Student: The target is a micrococcal nuclease from Flavobacteriaceae, possibly just one domain of it, and the binder is a 64-residue minibinder.

Target sequence: MRNLIFFLLAPMLVFAQIEGKVVKVKDGDTVVVLDQDKRTHTIRVADIDCPEYAQPYSKVAKKFTSDEIYFKEVMVISKGKDRYGRTIGFIRYGEGKDLSRELLKCGYAWHYKKYSKDKSLADIEVEAKERGLGLWQDTAPVPPWEWRRNH

Starting binder: QPSLADFFSEDQLESMIEFAARVLKQIPERAGDEGDEEEDRRREALHEVLDIAIKLLEEKRAAQ

The predicted pose of the binder on its target:
Amino acid sequence: MRNLIFFLLAPMLVFAQIEGKVVKVKDGDTVVVLDQDKRTHTIRVADIDCPEYAQPYSKVAKKFTSDEIYFKEVMVISKGKDRYGRTIGFIRYGEGKDLSRELLKCGYAWHYKKYSKDKSLADIEVEAKERGLGLWQDTAPVPPWEWRRNH
Amino acid sequence: QPSLADFFSEDQLESMIEFAARVLKQIPERAGDEGDEEEDRRREALHEVLDIAIKLLEEKRAAQ
């Protein structure tokens, strides 16, 4: 049993994982993690987009992320780095929580369909819209990628 | 010319980051409608310490 589990888990260690404490929340989808090797990592949450600075619900999304993970241990599953050196990844915390899903459930982020075909994320976004949660309280909310284009 | 990062070890910078972040977690951003100007100044100072310590640690690691 033990040796079989170890053998089956070895290929899964190919994924880059960062474990550490969230030491700063820059906005709803961007945080800084300090790892056990004294390296800081700026993490951009994959597959979603929170409201931009000065956009409605930006402060609410930031507060939510802070309440969920600030100064807590998290696991980051890296998808790679962007051109700015940020780690693009999924943030896992608590007992099976994923920050992108929690933000979508509350209506504090958009599923970024240009870069993500994950149906489960799309379904979570639809549920939040139908319930009028968070940013979906507005009748015509502007997605962050459209806001960036016009500001 | 020596950089500011040369005055601190990685351990010292990590400790500064953890301390500032821990205290900031314990100081609420607002307490209702009444502001505490002294607490606001303390919070702002801790954010500055946190930001500087993060920058210096990143600078130190990049030089390796």
């Amino acid at each position: 049993m033990r040796n079989l589990i170890f053998f089956l888990l070895a290929p899964m260690l190919v994924f880059a994982q960062i474990e550490g404490k969230v030491v700063k929340v820059k906005d709803g989808d961007t945080v800084v993690v300090l790892d056990q090797d004294k390296r800081t990592h700026t993490i951009r949450v994959a597959d979603i987009d929170c409201p931009e600075y000065a956009q409605p619900y930006s402060k609410v999304a930031k507060k939510f992320t802070s309440d969920e993970i600030y100064f807590k241990e998290v696991m980051v599953i890296s998808k790679g780095k962007d051109r700015y050196g940020r780690t693009i990844g999924f943030i896992r915390y608590g007992e099976g929580k994923d920050l992108s899903r929690e933000l979508l459930k509350c209506g504090y982020a958009w599923h970024y369909k240009k870069y993500s075909k994950d149906k489960s994320l799309a379904d979570i976004e639809v549920e939040a819209k139908e319930r009028g949660l968070g940013l979906w309280q507005d009748t015509a909310p502007v997605p962050p990628w459209e806001w960036r284009r016009n500001h | 010319q020596p950089s500011l990062a040369d005055f601190f070890s990685e351990d010292q910078l990590e400790s500064m980051i953890e301390f500032a972040a821990r205290v900031l977690k314990q100081i609420p951003e607002r307490a209702g409608d009444e502001g505490d100007e002294e607490e606001d100044r303390r919070r702002e100072a801790l954010h500055e310490v946190l930001d500087i310590a993060i920058k210096l640690l990143e600078e130190k690691r990049a030089a390796q």

What is the site like?

Tutor: Its strands carry hydrophobic V23, L34 and F71, polar T40, and positive K21, K24, K38 and R39. Y70 lies in a loop, and K62 and K63 in a helix. All structures and outcomes here are computed rather than measured, with each effect resting on a score for the predicted interface.

Student: With the starting binder as the template, what do E to L at position 14 and I to K at position 17 do?

Tutor: Computed binding goes down sharply. In the first helix, E14 forms a salt bridge with the target's K38, and I17 rests against V23 and L34. The mutant has no reliable pose. A charge on that hydrophobic patch is plausibly costly, but the two substitutions cannot be separated.

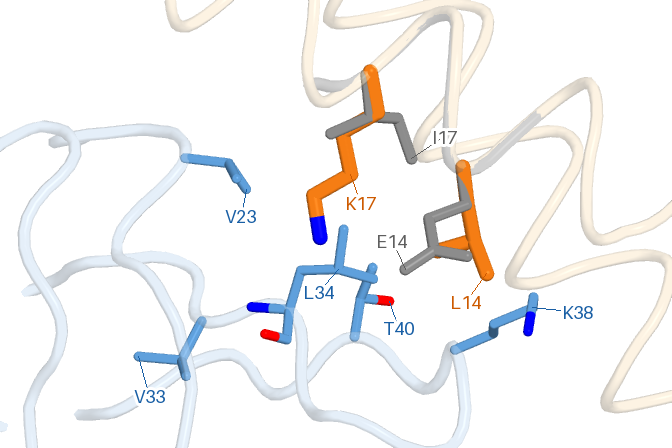
E to L at position 14 and I to K at position 17, overlaid on the template's pose near V23, L34 and K38, with old side chains gray, new ones orange and target residues blue. The close-ups each come from a single predicted structure, whose polar contacts are dashed; the text follows the consensus of the predictions, so the two can differ.

Student: What about L to F at position 50?

Tutor: This mutant is expected to be a much weaker binder. L50, in the second helix, only grazes the target's V23, K24 and Y70. With F, the binder cannot be placed confidently, perhaps because the ring needs more room.

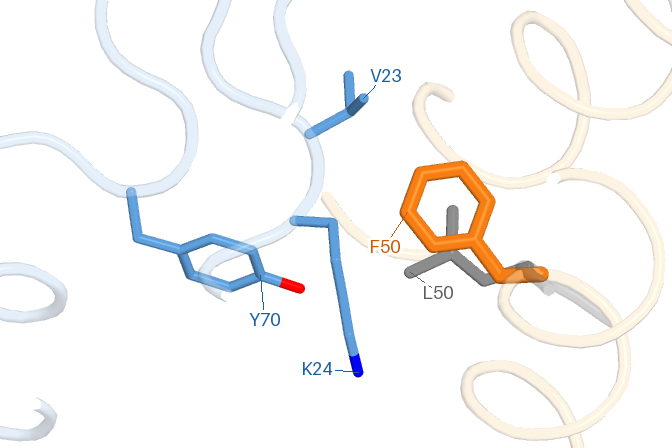
L to F at position 50, with the target's V23, K24 and Y70.

Student: And R to N at position 61?

Tutor: The modelled interface improves. R61, in the second helix, lies against the target's R39, putting two positive charges together. Neutral N keeps that contact and adds a hydrogen bond to the backbone of K38. Both the bond and the relief from repulsion probably contribute. This mutant becomes the template.

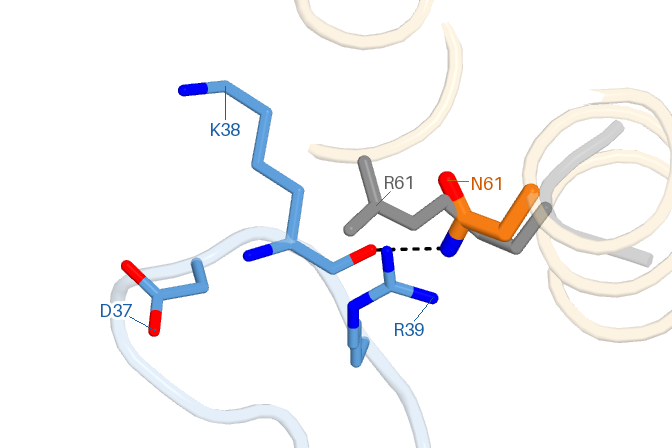
R to N at position 61, with the target's D37, K38 and R39.

Student: Next is K to S at position 25.

Tutor: It is superior by the score and is carried forward. Both side chains touch the target's Y70 and F71 from the first helix. The binder's E29 gains contact with K63, while its A21 loses a backbone hydrogen bond to Y70. That trade offers no clear explanation.

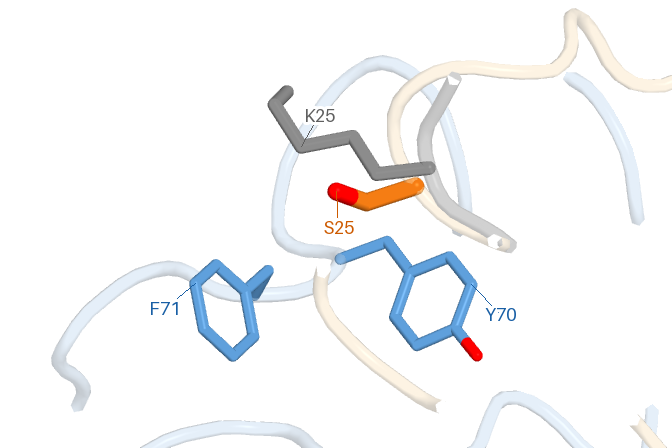
K to S at position 25, with the target's Y70 and F71.

Student: How about E to F at position 10 with E to I at position 18?

Tutor: The pair is expected to help, and both join the template. In the first helix, E10 scarcely reaches the target's K38, and E18 only brushes K21, L34 and F71. F10 and I18 pack against those respective partners, and the binder's L57 also meets K38. Hydrophobic side chains likely suit this patch and the lysines' carbon stems, though neither substitution can be credited alone.

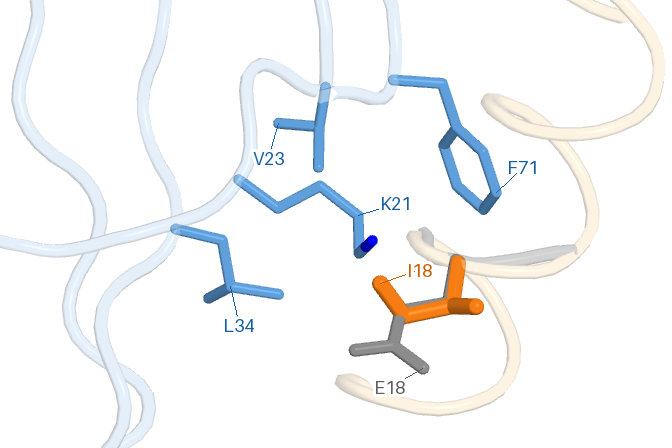
E to I at position 18, with the target's K21, V23, L34 and F71.

Student: What happens with S to K at position 25 plus D to N at position 51?

Tutor: The modelled interface deteriorates. The binder adopts another pose, where K25 sits near the target's like-charged R39 instead of Y70 and F71. In the second helix, D51's salt bridge to K24 is gone, and N51 only skims K38. Either substitution could be responsible.

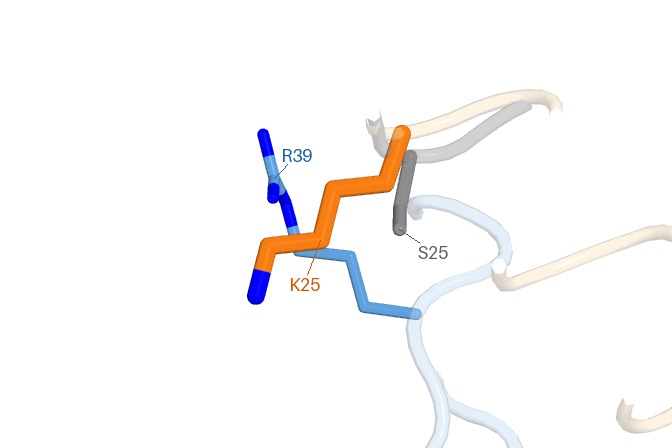
S to K at position 25 near the target's R39, with the old binder overlaid on the new pose.

Student: And D to N at position 51 alone?

Tutor: It is inferior by the score. Again the pose changes, and a faint touch on the target's K38 replaces the bridge to K24. N resembles D in size but lacks its charge, which suggests that the salt bridge helps hold the binder in place.

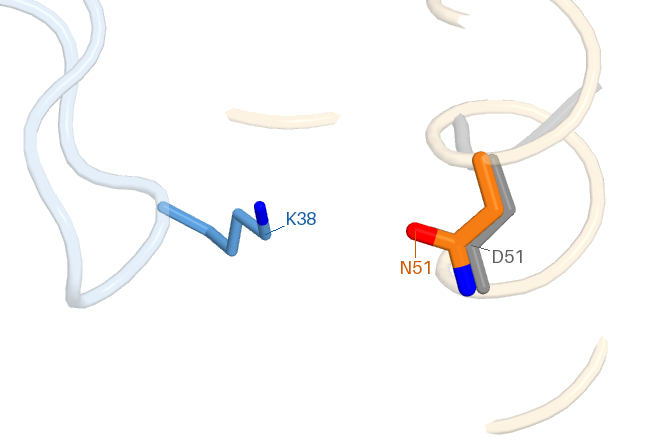
D to N at position 51 near the target's K38, with the old binder overlaid on the new pose.

Student: What does E to D at position 58 do?

Tutor: Computed binding holds steady, so the template keeps E. Both acids hydrogen-bond from the second helix to the target's T40, so the shorter one apparently reaches far enough.

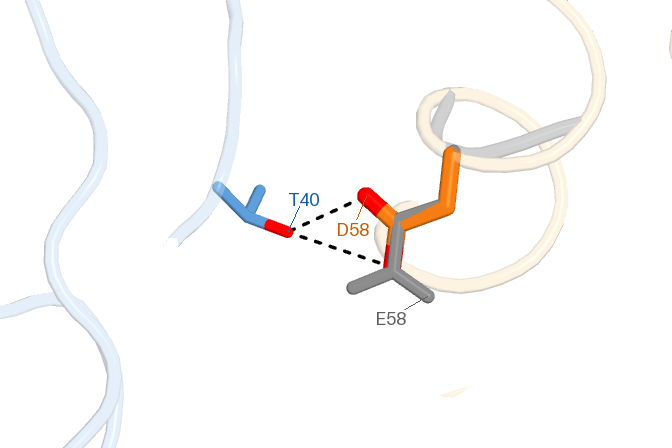
E to D at position 58, with the target's T40.

Student: Consider I to V at position 17 with I to L at position 18.

Tutor: The score is essentially level, and the template stands. V17 still meets the target's V23, while L18 keeps K21 and L34 but loses F71. The binder's A31 picks up V60. The patch seems to tolerate modest reshaping of hydrophobic partners.

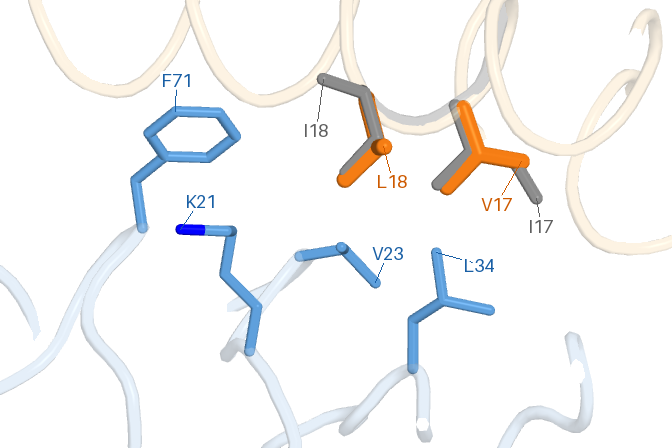
I to V at position 17 and I to L at position 18, with the target's K21, V23, L34 and F71.

Student: What about P to K at position 28?

Tutor: It is expected neither to help nor to hurt, and is not kept. P28, in a loop, has no lasting target contact, whereas K forms a salt bridge with D67. The binder's I54 gains K24, but F10 loses K38 and L50 loses K24, so the changes may cancel.

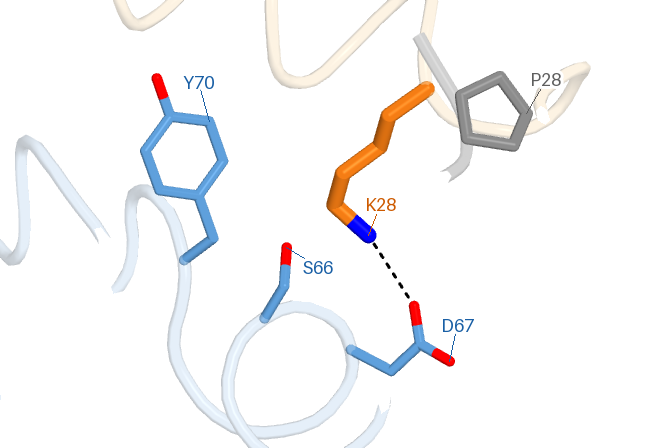
P to K at position 28, with the target's S66, D67 and Y70.

Student: And E to Q at position 39?

Tutor: The modelled interface is about as good as before, so E stays. Neither side chain at this second-helix position consistently touches the target, which probably makes the charge unimportant.

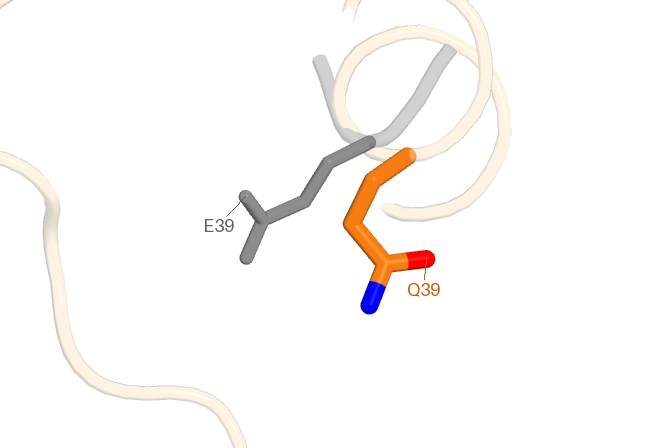
E to Q at position 39, with no target residue close enough to show.

Student: How does A to G at position 53 fare?

Tutor: Computed binding hardly moves, and the template retains A. Neither residue makes steady target contact, though the binder's A31 gains V60. Glycine generally destabilizes helices, but no penalty shows here.

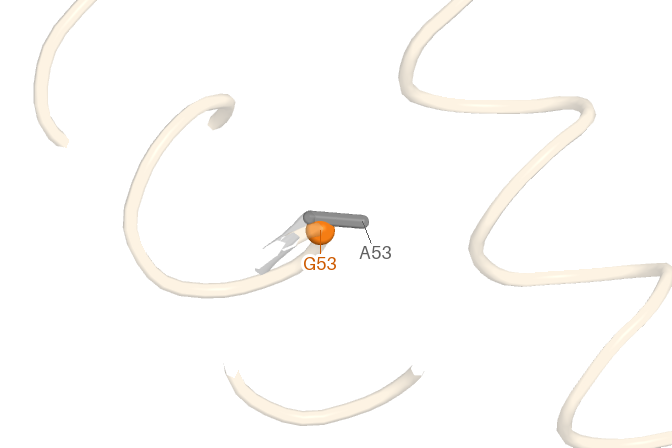
A to G at position 53, with no target residue close enough to show.

Student: What about E to K at position 14 with L to S at position 24?

Tutor: The mutant is comparable by the score and is not adopted. K14 still touches the target's K38 but forms no salt bridge. The binder's S24 keeps the contact L made with Y70 and adds a hydrogen bond. Its E29 gains K62 and a backbone hydrogen bond with K63, and A31 meets V60. These gains may offset the lost bridge, or that bridge may matter little.

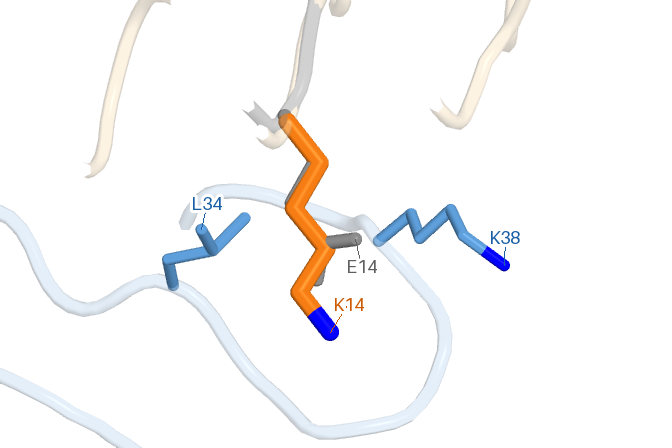
E to K at position 14, with the target's L34 and K38.

Student: And Q to E at position 1?

Tutor: Computed binding is much the same, so Q remains. The binder's tip has no persistent target contact with either residue, leaving the new charge without a partner.

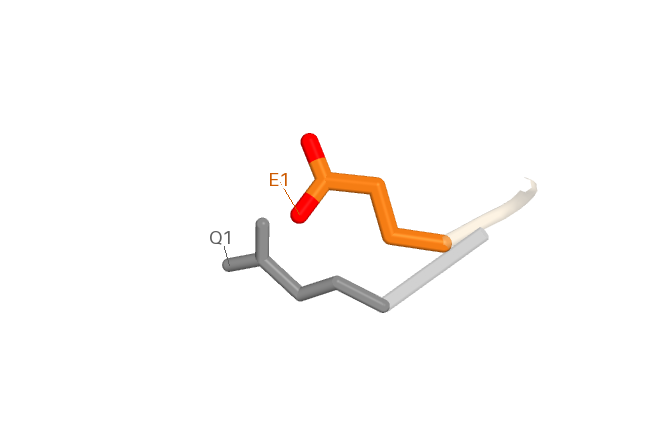
Q to E at position 1, with no target residue close enough to show.

Student: What does S to K at position 25 do by itself?

Tutor: The score shows no real difference, and S stays. K likewise lies against the target's Y70 and F71. The binder's A21 regains its backbone hydrogen bond to Y70, while F10 loses K38 and L24 loses Y70. The earlier advantage of S thus seems to depend on the surrounding sequence, and the decline of the mutant with both K25 and N51 points to N51.

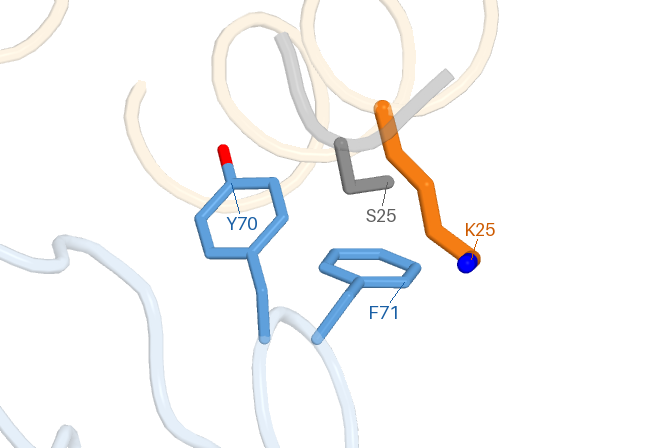
S to K at position 25, with the target's Y70 and F71.

Student: How about A to M at position 21?

Tutor: It is expected to hurt badly. A21, in the first helix, nestles against the target's V23 and F71, and the mutant yields no dependable pose. The longer side chain probably cannot fit where a methyl group does.

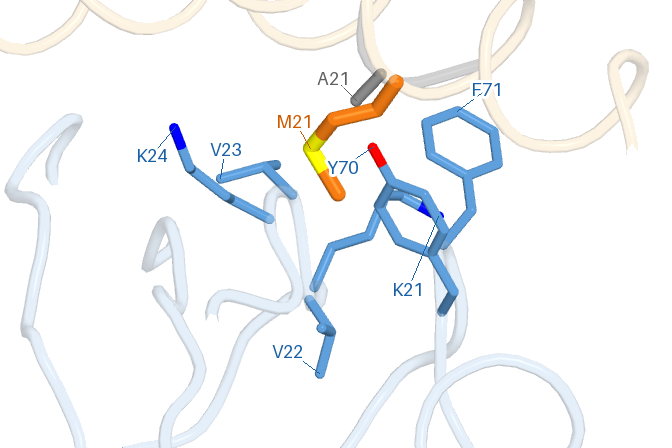
A to M at position 21, overlaid on the template's pose near the target's V23, Y70 and F71.

Student: Which design is best overall?

Tutor: The template carrying F10, I18, S25 and N61. It has a confidently predicted interface and is expected to be a much stronger binder than the starting design.

Final binder: QPSLADFFSFDQLESMIIFAARVLSQIPERAGDEGDEEEDRRREALHEVLDIAIKLLEEKNAAQ

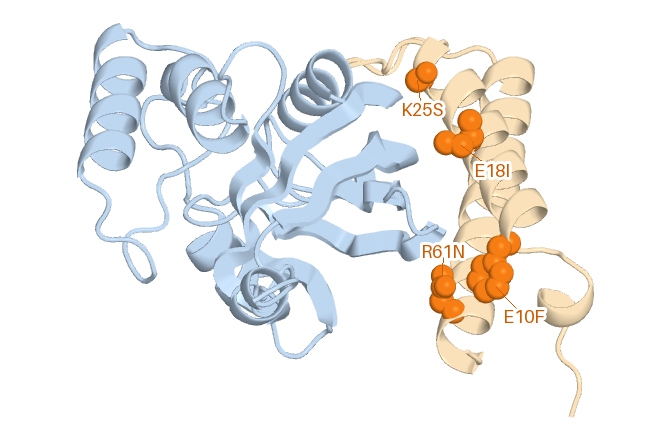
The final complex, with the target pale blue, the binder pale orange and side chains that differ from the start as orange spheres.

Student: What does this target want from a binder?

Tutor: The predictions favor aliphatic side chains at binder positions 17 and 18 against the target's V23, L34 and F71, with small A at 21 beside them. They favor an acid at 51 facing K24 and neutral N at 61 beside R39. Either acid serves at 58 for the hydrogen bond to T40. F10, favored together with I18, joins D11, E14 and L57 around K38, while positions 24 and 25 cover Y70 and appear more forgiving.

They argue against M at 21 or F at 50, probably for their bulk, against neutralizing D51, and against a positive charge next to R39. A charge at 17 is also suspect, though it appears only alongside another substitution.